A methionine on one of the target's helices stood out in this site, because both helices of the starting binder leaned on it. The target was the PCI domain of COP9 signalosome complex subunit 7 from Schizosaccharomyces pombe, and its partner was an 82-residue minibinder. All structures and binding effects described here were computed, not measured.

Target sequence: MEEKISQAIDDPNVFCFQELWIECQEVQKSQPIDSAVLRTLEIFCRGDIRDASSEWNELRFKKLRLLTLIDLANRHVGSSVSFETILVHLQLDRLPPSDPTFTVEYYIMQAMMNQILVGKINAKTQTLHVSWALE

Starting binder: SDDLLRRMEDIMSYFEVADEPDDDPETREIKRRWRERLLALFEAFLKELVERAAGTPAASAVARTARRAGELFKEELEAQGS

Here is the predicted structure of the unmutated complex.
């Protein structure tokens, strides 16, 4: 079970964790699961970047920021959200903007490349209009 | 590789950065900087793709596909600024 959890969290193509979380709750009744592994899955299933552990590698931080963007996008389907709102919500506002992986547009592009977000960008107003996002 | 090209087309349709005949100089500069930014972001994505494939049997094919996709994306973005 612990290896299955870690493989899913670290798989760049996996973005949905609800079924794995339910399975883990059932397995936990008969088998002990490491509490740190289970906490990490809980964060990826129903948490956001505010819950991240300082001990994680950079790929896990990037993935949780991506999922955090999707959560925000789901609250704005059919409307727009500013890049400034996204920047603060993803906790990018204290990171060096010279690195393209610490920018709002990086996470929007990543979400679109992974087909978990559909929308349009207005470069003049720096806003994202959300048509759809993965639940 | 067809999947990557389709995703490239989706990104270009989502970022409305083509120069228009009646754009003022400030608007043209905003769009120009966004096209440069989009290219840099796409190249970063391709670099990550190649790095993930390193040491696998697919490494050479992924590297060739990424190089071609990068060249096509750059050409399309340059066309939008004419």
């Amino acid at each position: 079970m612990e290896e299955k959890i870690s493989q899913a969290i670290d798989d760049p193509n996996v973005f949905c964790f609800q079924e794995l979380w339910i399975e883990c709750q059932e397995v936990q009744k008969s088998q002990p699961i490491d509490s740190a592994v289970l906490r990490t899955l809980e964060i990826f299933c129903r948490g956001d970047i505010r819950d991240a552990s300082s001990e994680w590698n950079e790929l896990r931080f990037k993935k949780l920021r991506l999922l955090t963007l999707i959560d925000l996008a789901n609250r704005h389907v059919g409307s727009s959200v500013s890049f400034e709102t996204i920047l603060v919500h993803l906790q990018l506002d204290r990171l060096p903007p010279s690195d393209p992986t610490f920018t709002v547009e990086y996470y929007i592009m990543q979400a679109m490349m992974n087909q978990i977000l559909v929308g349009k960008i207005n470069a003049k107003t720096q806003t994202l209009h959300v048509s759809w996002a993965l639940e | 590789s067809d999947d990557l090209l389709r995703r490239m087309e989706d990104i270009m349709s989502y970022f409305e950065v083509a120069d228009e005949p009646d754009d003022d100089p400030e608007t043209r500069e905003i769009k120009r900087r966004w096209r440069e930014r989009l290219l840099a972001l796409f190249e970063a994505f391709l670099k990550e793709l190649v790095e993930r494939a390193a040491g696998t049997p697919a490494a050479s094919a992924v590297a060739r596909t990424a190089r071609r996709a990068g060249e096509l994306f750059k050409e399309e973005l340059e066309a939008q600024g004419s």

That methionine, Met113, met binder Arg7 and Ile11 from helix 1 and Phe42 and Phe45 from helix 2. The end of helix 1 and the loop after it lay along the target strand carrying Lys120 and Ile121. Each round made one or more swaps in the incumbent, the best design up to that point.

In round 1, the Leu38→Ile variant looked like a worse binder than the starting design in the prediction. Leu38, on helix 2, had only grazed target Met109, whereas isoleucine packed against it. Elsewhere, however, binder Arg7 and Ile11 lost their packing with target Met113, and binder Glu16 its salt bridge to Lys120. Isoleucine branches close to the backbone and may have shifted how the helices sat. Leu38 stayed.

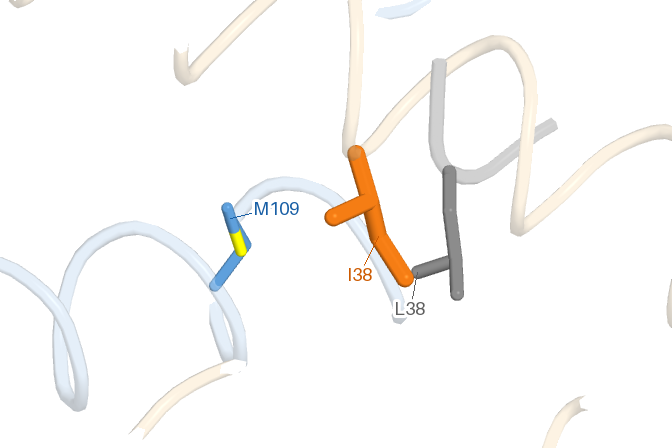
Leu38→Ile beside target Met109, with the old side chain in gray, the new one in orange and the target in blue. Each close-up shows one of several predicted models, with close polar atoms joined by dashes; the discussion ignores those that don't recur across predictions.

Following Leu41→Trp in round 2, the binder was expected to hold the target less tightly. On helix 2, leucine had rested against target Glu105, Tyr106 and Met109. Tryptophan left Glu105, reached Gln110 and Met113, and hydrogen-bonded to the Tyr106 backbone, while binder Ile11 lost both Met109 and Met113. The large ring probably won its contacts by crowding out a neighbour, and the swap was dropped.

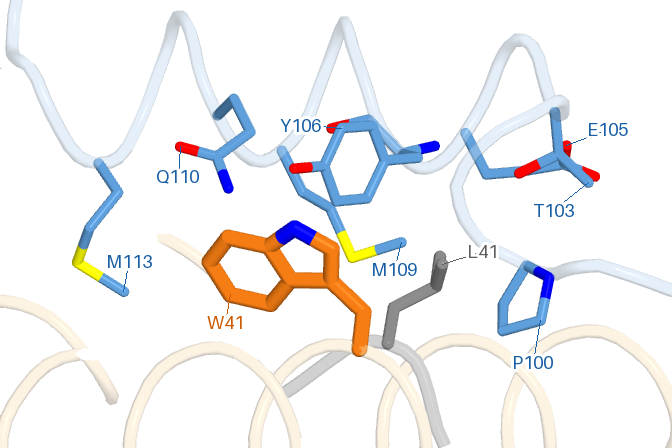
Leu41→Trp with target Glu105, Tyr106, Met109, Gln110 and Met113.

With Leu41→Ala in round 3, the modelled complex seemed slightly more tightly bound. Alanine kept target Glu105 and Tyr106 but gave up Met109. Around it, binder Phe42, Ala44 and Phe45 gained contact with target Met109, Tyr106 and Gln110, respectively. Taken with the tryptophan result, this suggested that a small side chain let helix 2 settle closer to the target. Ala41 entered the incumbent.

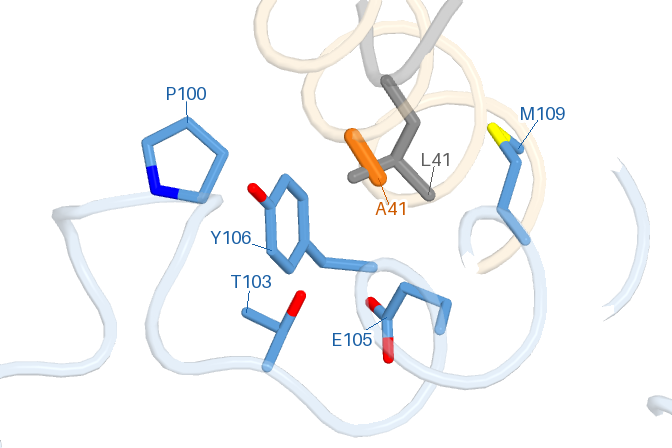
Leu41→Ala with target Glu105, Tyr106 and Met109.

Round 4 made the mutant Thr27→Gly, and predicted binding diminished. Threonine, early in helix 2, had lain against target Lys124, whose long carbon chain offers a packing surface. Glycine made no lasting target contact, and its flexibility may also have loosened the helix. New hydrogen bonds from binder Asp19 to target Asn122 and the Lys124 backbone evidently did not compensate, so Thr27 remained.

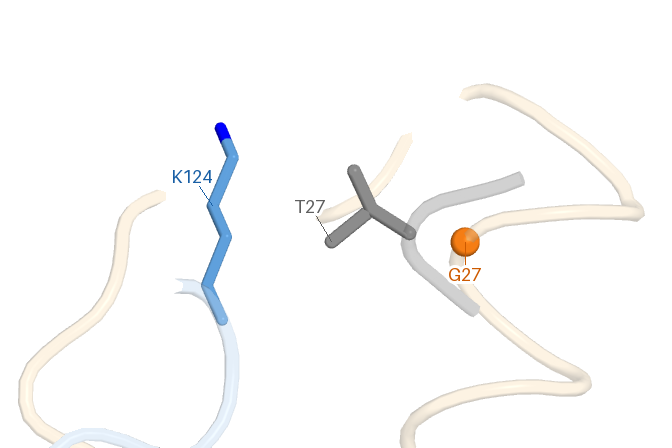
Thr27→Gly next to target Lys124.

The Phe15→Leu variant of round 5 looked, by computation, like a far better binder than the incumbent. At this loop position both side chains packed against target Ile121. Binder Glu16 regained a salt bridge to target Lys120 that had lapsed in round 3, while binder Trp34 lost contact with Ile121. Leucine may have fitted beside the strand more easily than a rigid ring, but the contacts did not explain so large a gain. Leu15 was carried forward.

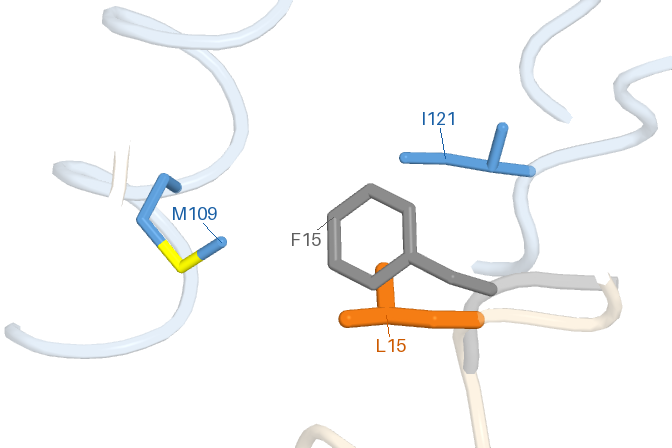
Phe15→Leu with target Met109 and Ile121.

After Ile11→Leu in round 6, the design was predicted to bind less tightly. Either isomer at this helix 1 position touched target Met109, Met112 and Met113, so the direct contacts offered no explanation. Among the shifts elsewhere, binder Leu15 came off target Ile121 and binder Arg7 lost its hydrogen bond to Gln115, hinting that the altered shape disturbed its neighbours. The incumbent was unchanged.

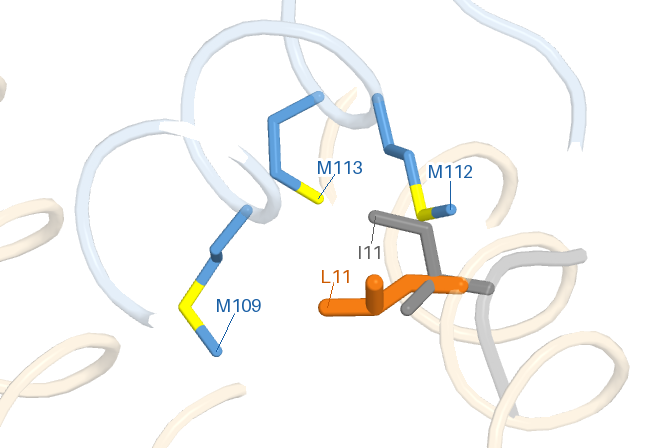
Ile11→Leu facing target Met109, Met112 and Met113.

With Ile11→Leu and Tyr14→Arg together in round 7, the computed complex seemed slightly more tightly bound. Leu11 met the same methionines as before. At the end of helix 1, Arg14 kept tyrosine's packing against target Gly119 and Lys120 and its main-chain hydrogen bond with Ile121, and added a hydrogen bond to the Gly119 backbone. Binder Glu16 traded its Lys120 salt bridge for hydrogen bonds to target Asn122 and the Ala123 backbone. Since Leu11 alone had fared worse, arginine appeared to supply the benefit in this pairing, perhaps by securing the binder along the strand. Both swaps were kept.

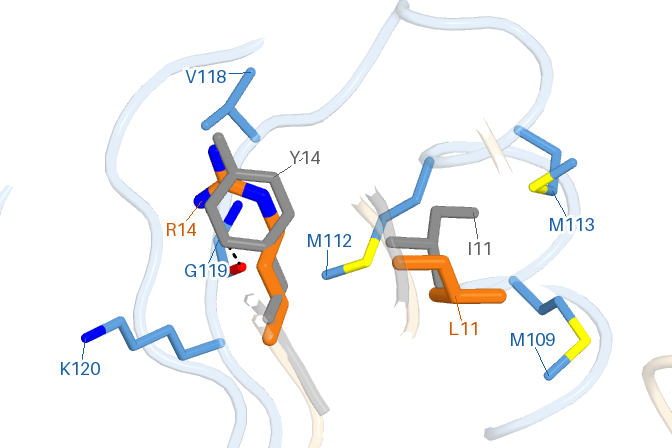
Ile11→Leu and Tyr14→Arg with target Met109, Met112, Met113, Val118, Gly119 and Lys120.

Round 8 brought the mutant Arg37→Asn, and predicted binding was about preserved. Arginine, on helix 2, had formed a salt bridge with target Glu105. The shorter, neutral asparagine still packed there and made a hydrogen bond instead. Binder Arg33 took up a salt bridge to the same glutamate, which may have covered the loss. The incumbent retained Arg37.

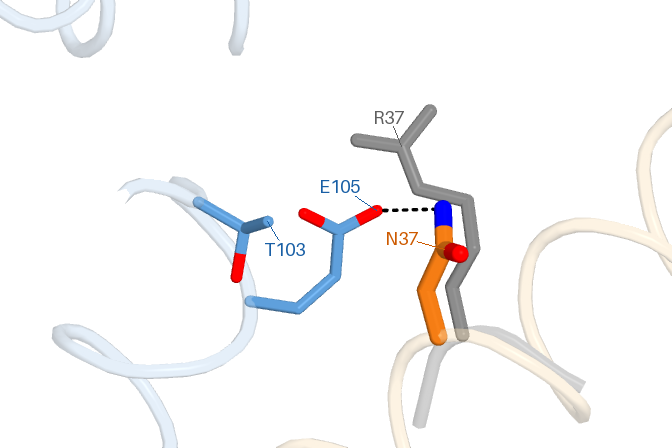
Arg37→Asn near target Thr103 and Glu105.

In round 9, the variant with Asp3→Glu and Lys47→Arg looked like neither a better nor a worse binder in the model. Neither original residue had held a steady target contact. Glu3 on helix 1 merely brushed target Gln115, as Arg47 on helix 2 did Pro100. Swaps that conserved charge at the rim presumably had little to alter, and neither was adopted.

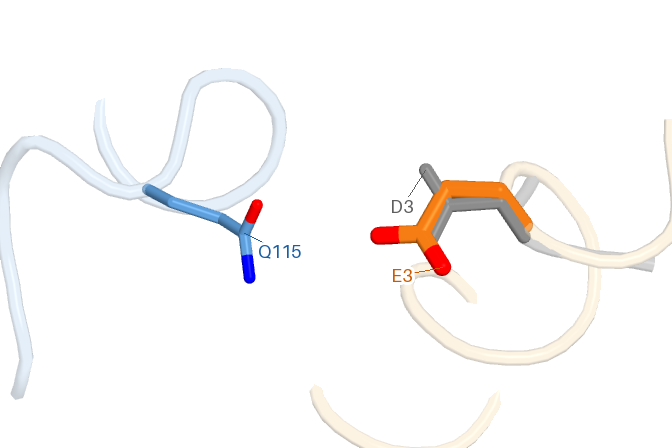
Asp3→Glu beside target Gln115.

Following Glu16→Ser in round 10, the binder was expected to grip the target less tightly. The loop glutamate had made main-chain hydrogen bonds with target Ile121 and Ala123 and also bonded to Asn122. Serine kept only a glancing contact with Ala123. It had the same backbone atoms to offer, so the side chain probably mattered for holding the loop in position. Glu16 stayed.

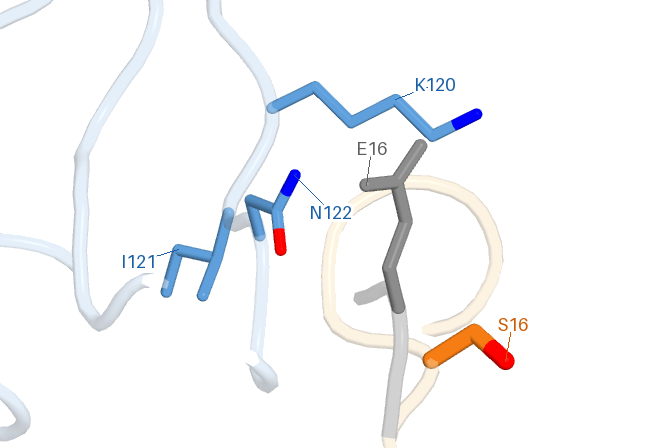
Glu16→Ser along target Lys120, Ile121 and Asn122.

With Trp34→Phe in round 11, the predicted complex seemed more tightly bound. From helix 2, tryptophan had contacted target Phe83, Glu105 and Ala123. Phenylalanine kept these and added Ile121, with no contact changes elsewhere. The smaller, wholly nonpolar ring likely sat better in this mostly hydrophobic patch, and Phe34 joined the incumbent.

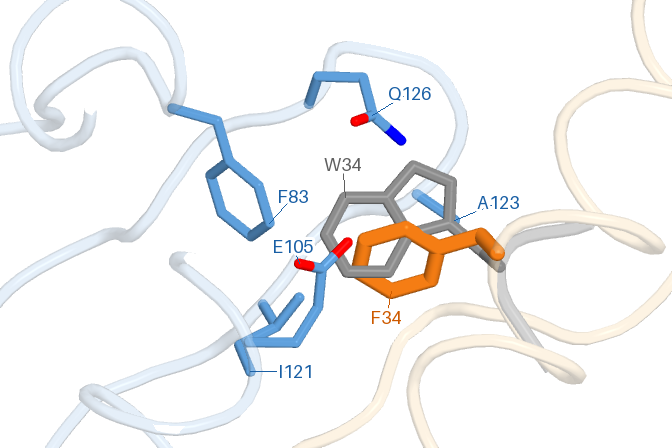
Trp34→Phe among target Phe83, Glu105, Ile121, Ala123 and Gln126.

Round 12 paired Phe45→Leu with Glu48→Asp, both on helix 2, and computed binding was slightly enhanced. Leu45 kept the ring's contacts with target Gln110 and Met113 and added Met109. Asp48 held the salt bridge to target Lys62 and the hydrogen bond to Tyr106, but gave up packing against Tyr106 and bonding to Gln110. More compact side chains may have suited this stretch, though neither swap was tested alone. Both were carried forward.

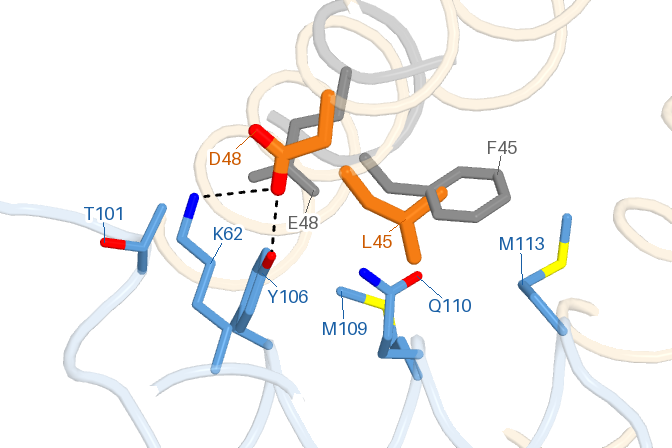
Phe45→Leu and Glu48→Asp with target Lys62, Tyr106, Met109, Gln110 and Met113.

The Thr27→Tyr variant of round 13 looked like a far worse binder than the incumbent in the prediction. Despite its size, tyrosine scarcely reached target Lys124, where threonine had packed. Binder Ala18 and Glu20 picked up that lysine, but Glu16 lost its bond to target Asn122 and Phe34 came off target Phe83. As glycine had also fared worse, the position seemed to suit a modest side chain able to lie against Lys124. Thr27 was retained.

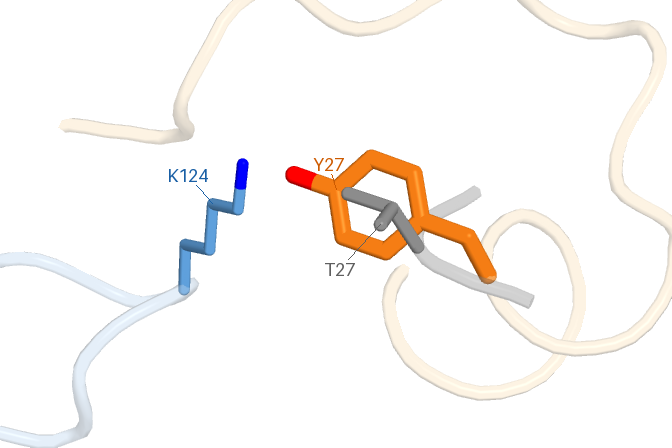
Thr27→Tyr next to target Lys124.

After Ala40→Val in round 14, the design was predicted to bind about as tightly as the incumbent. Alanine on helix 2 had skimmed target Pro100, and valine packed against it more fully. This extra nonpolar contact with a target loop was apparently worth little, and Ala40 stayed.

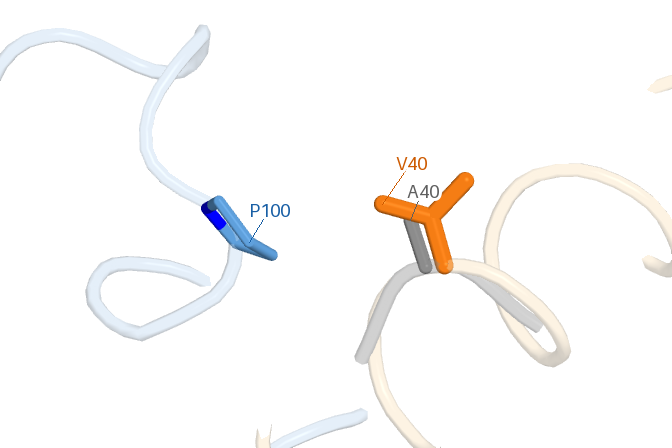
Ala40→Val beside target Pro100.

The best design overall was thus the incumbent from round 12, predicted to bind far better than the start. It carried Ile11→Leu, Tyr14→Arg, Phe15→Leu, Trp34→Phe, Leu41→Ala, Phe45→Leu and Glu48→Asp.

Final binder: SDDLLRRMEDLMSRLEVADEPDDDPETREIKRRFRERLLAAFEALLKDLVERAAGTPAASAVARTARRAGELFKEELEAQGS

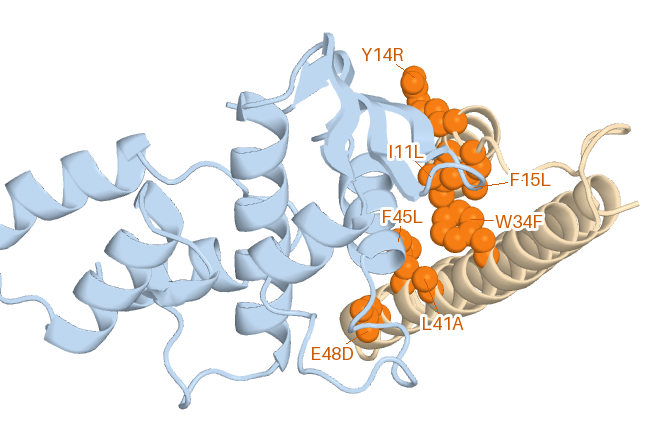
The whole final complex, with the target in pale blue, the binder in pale orange and the side chains that differ from the start as orange spheres.

Against this target, the predictions favored a close hydrophobic fit over bulk. Binder Leu11, Phe42 and Leu45 covered target Met109 and Met113, with a small residue preferred at binder position 41. Leucine at 15 and phenylalanine at 34 suited the patch around target Ile121 better than the larger residues they replaced.

Around that core, the favored design used polar anchors. Binder Arg14 and Glu16 hydrogen-bonded along the target from Gly119 to Ala123, Arg7 held the target's Met113 backbone, and Asp48 paired with target Lys62. Target Glu105 accepted either arginine or asparagine at binder position 37, and conservative swaps at the rim added little. The predictions argued against tryptophan at 41, isoleucine at 38, serine at 16, leucine at 11 without Arg14, and glycine or especially tyrosine in place of the compact Thr27.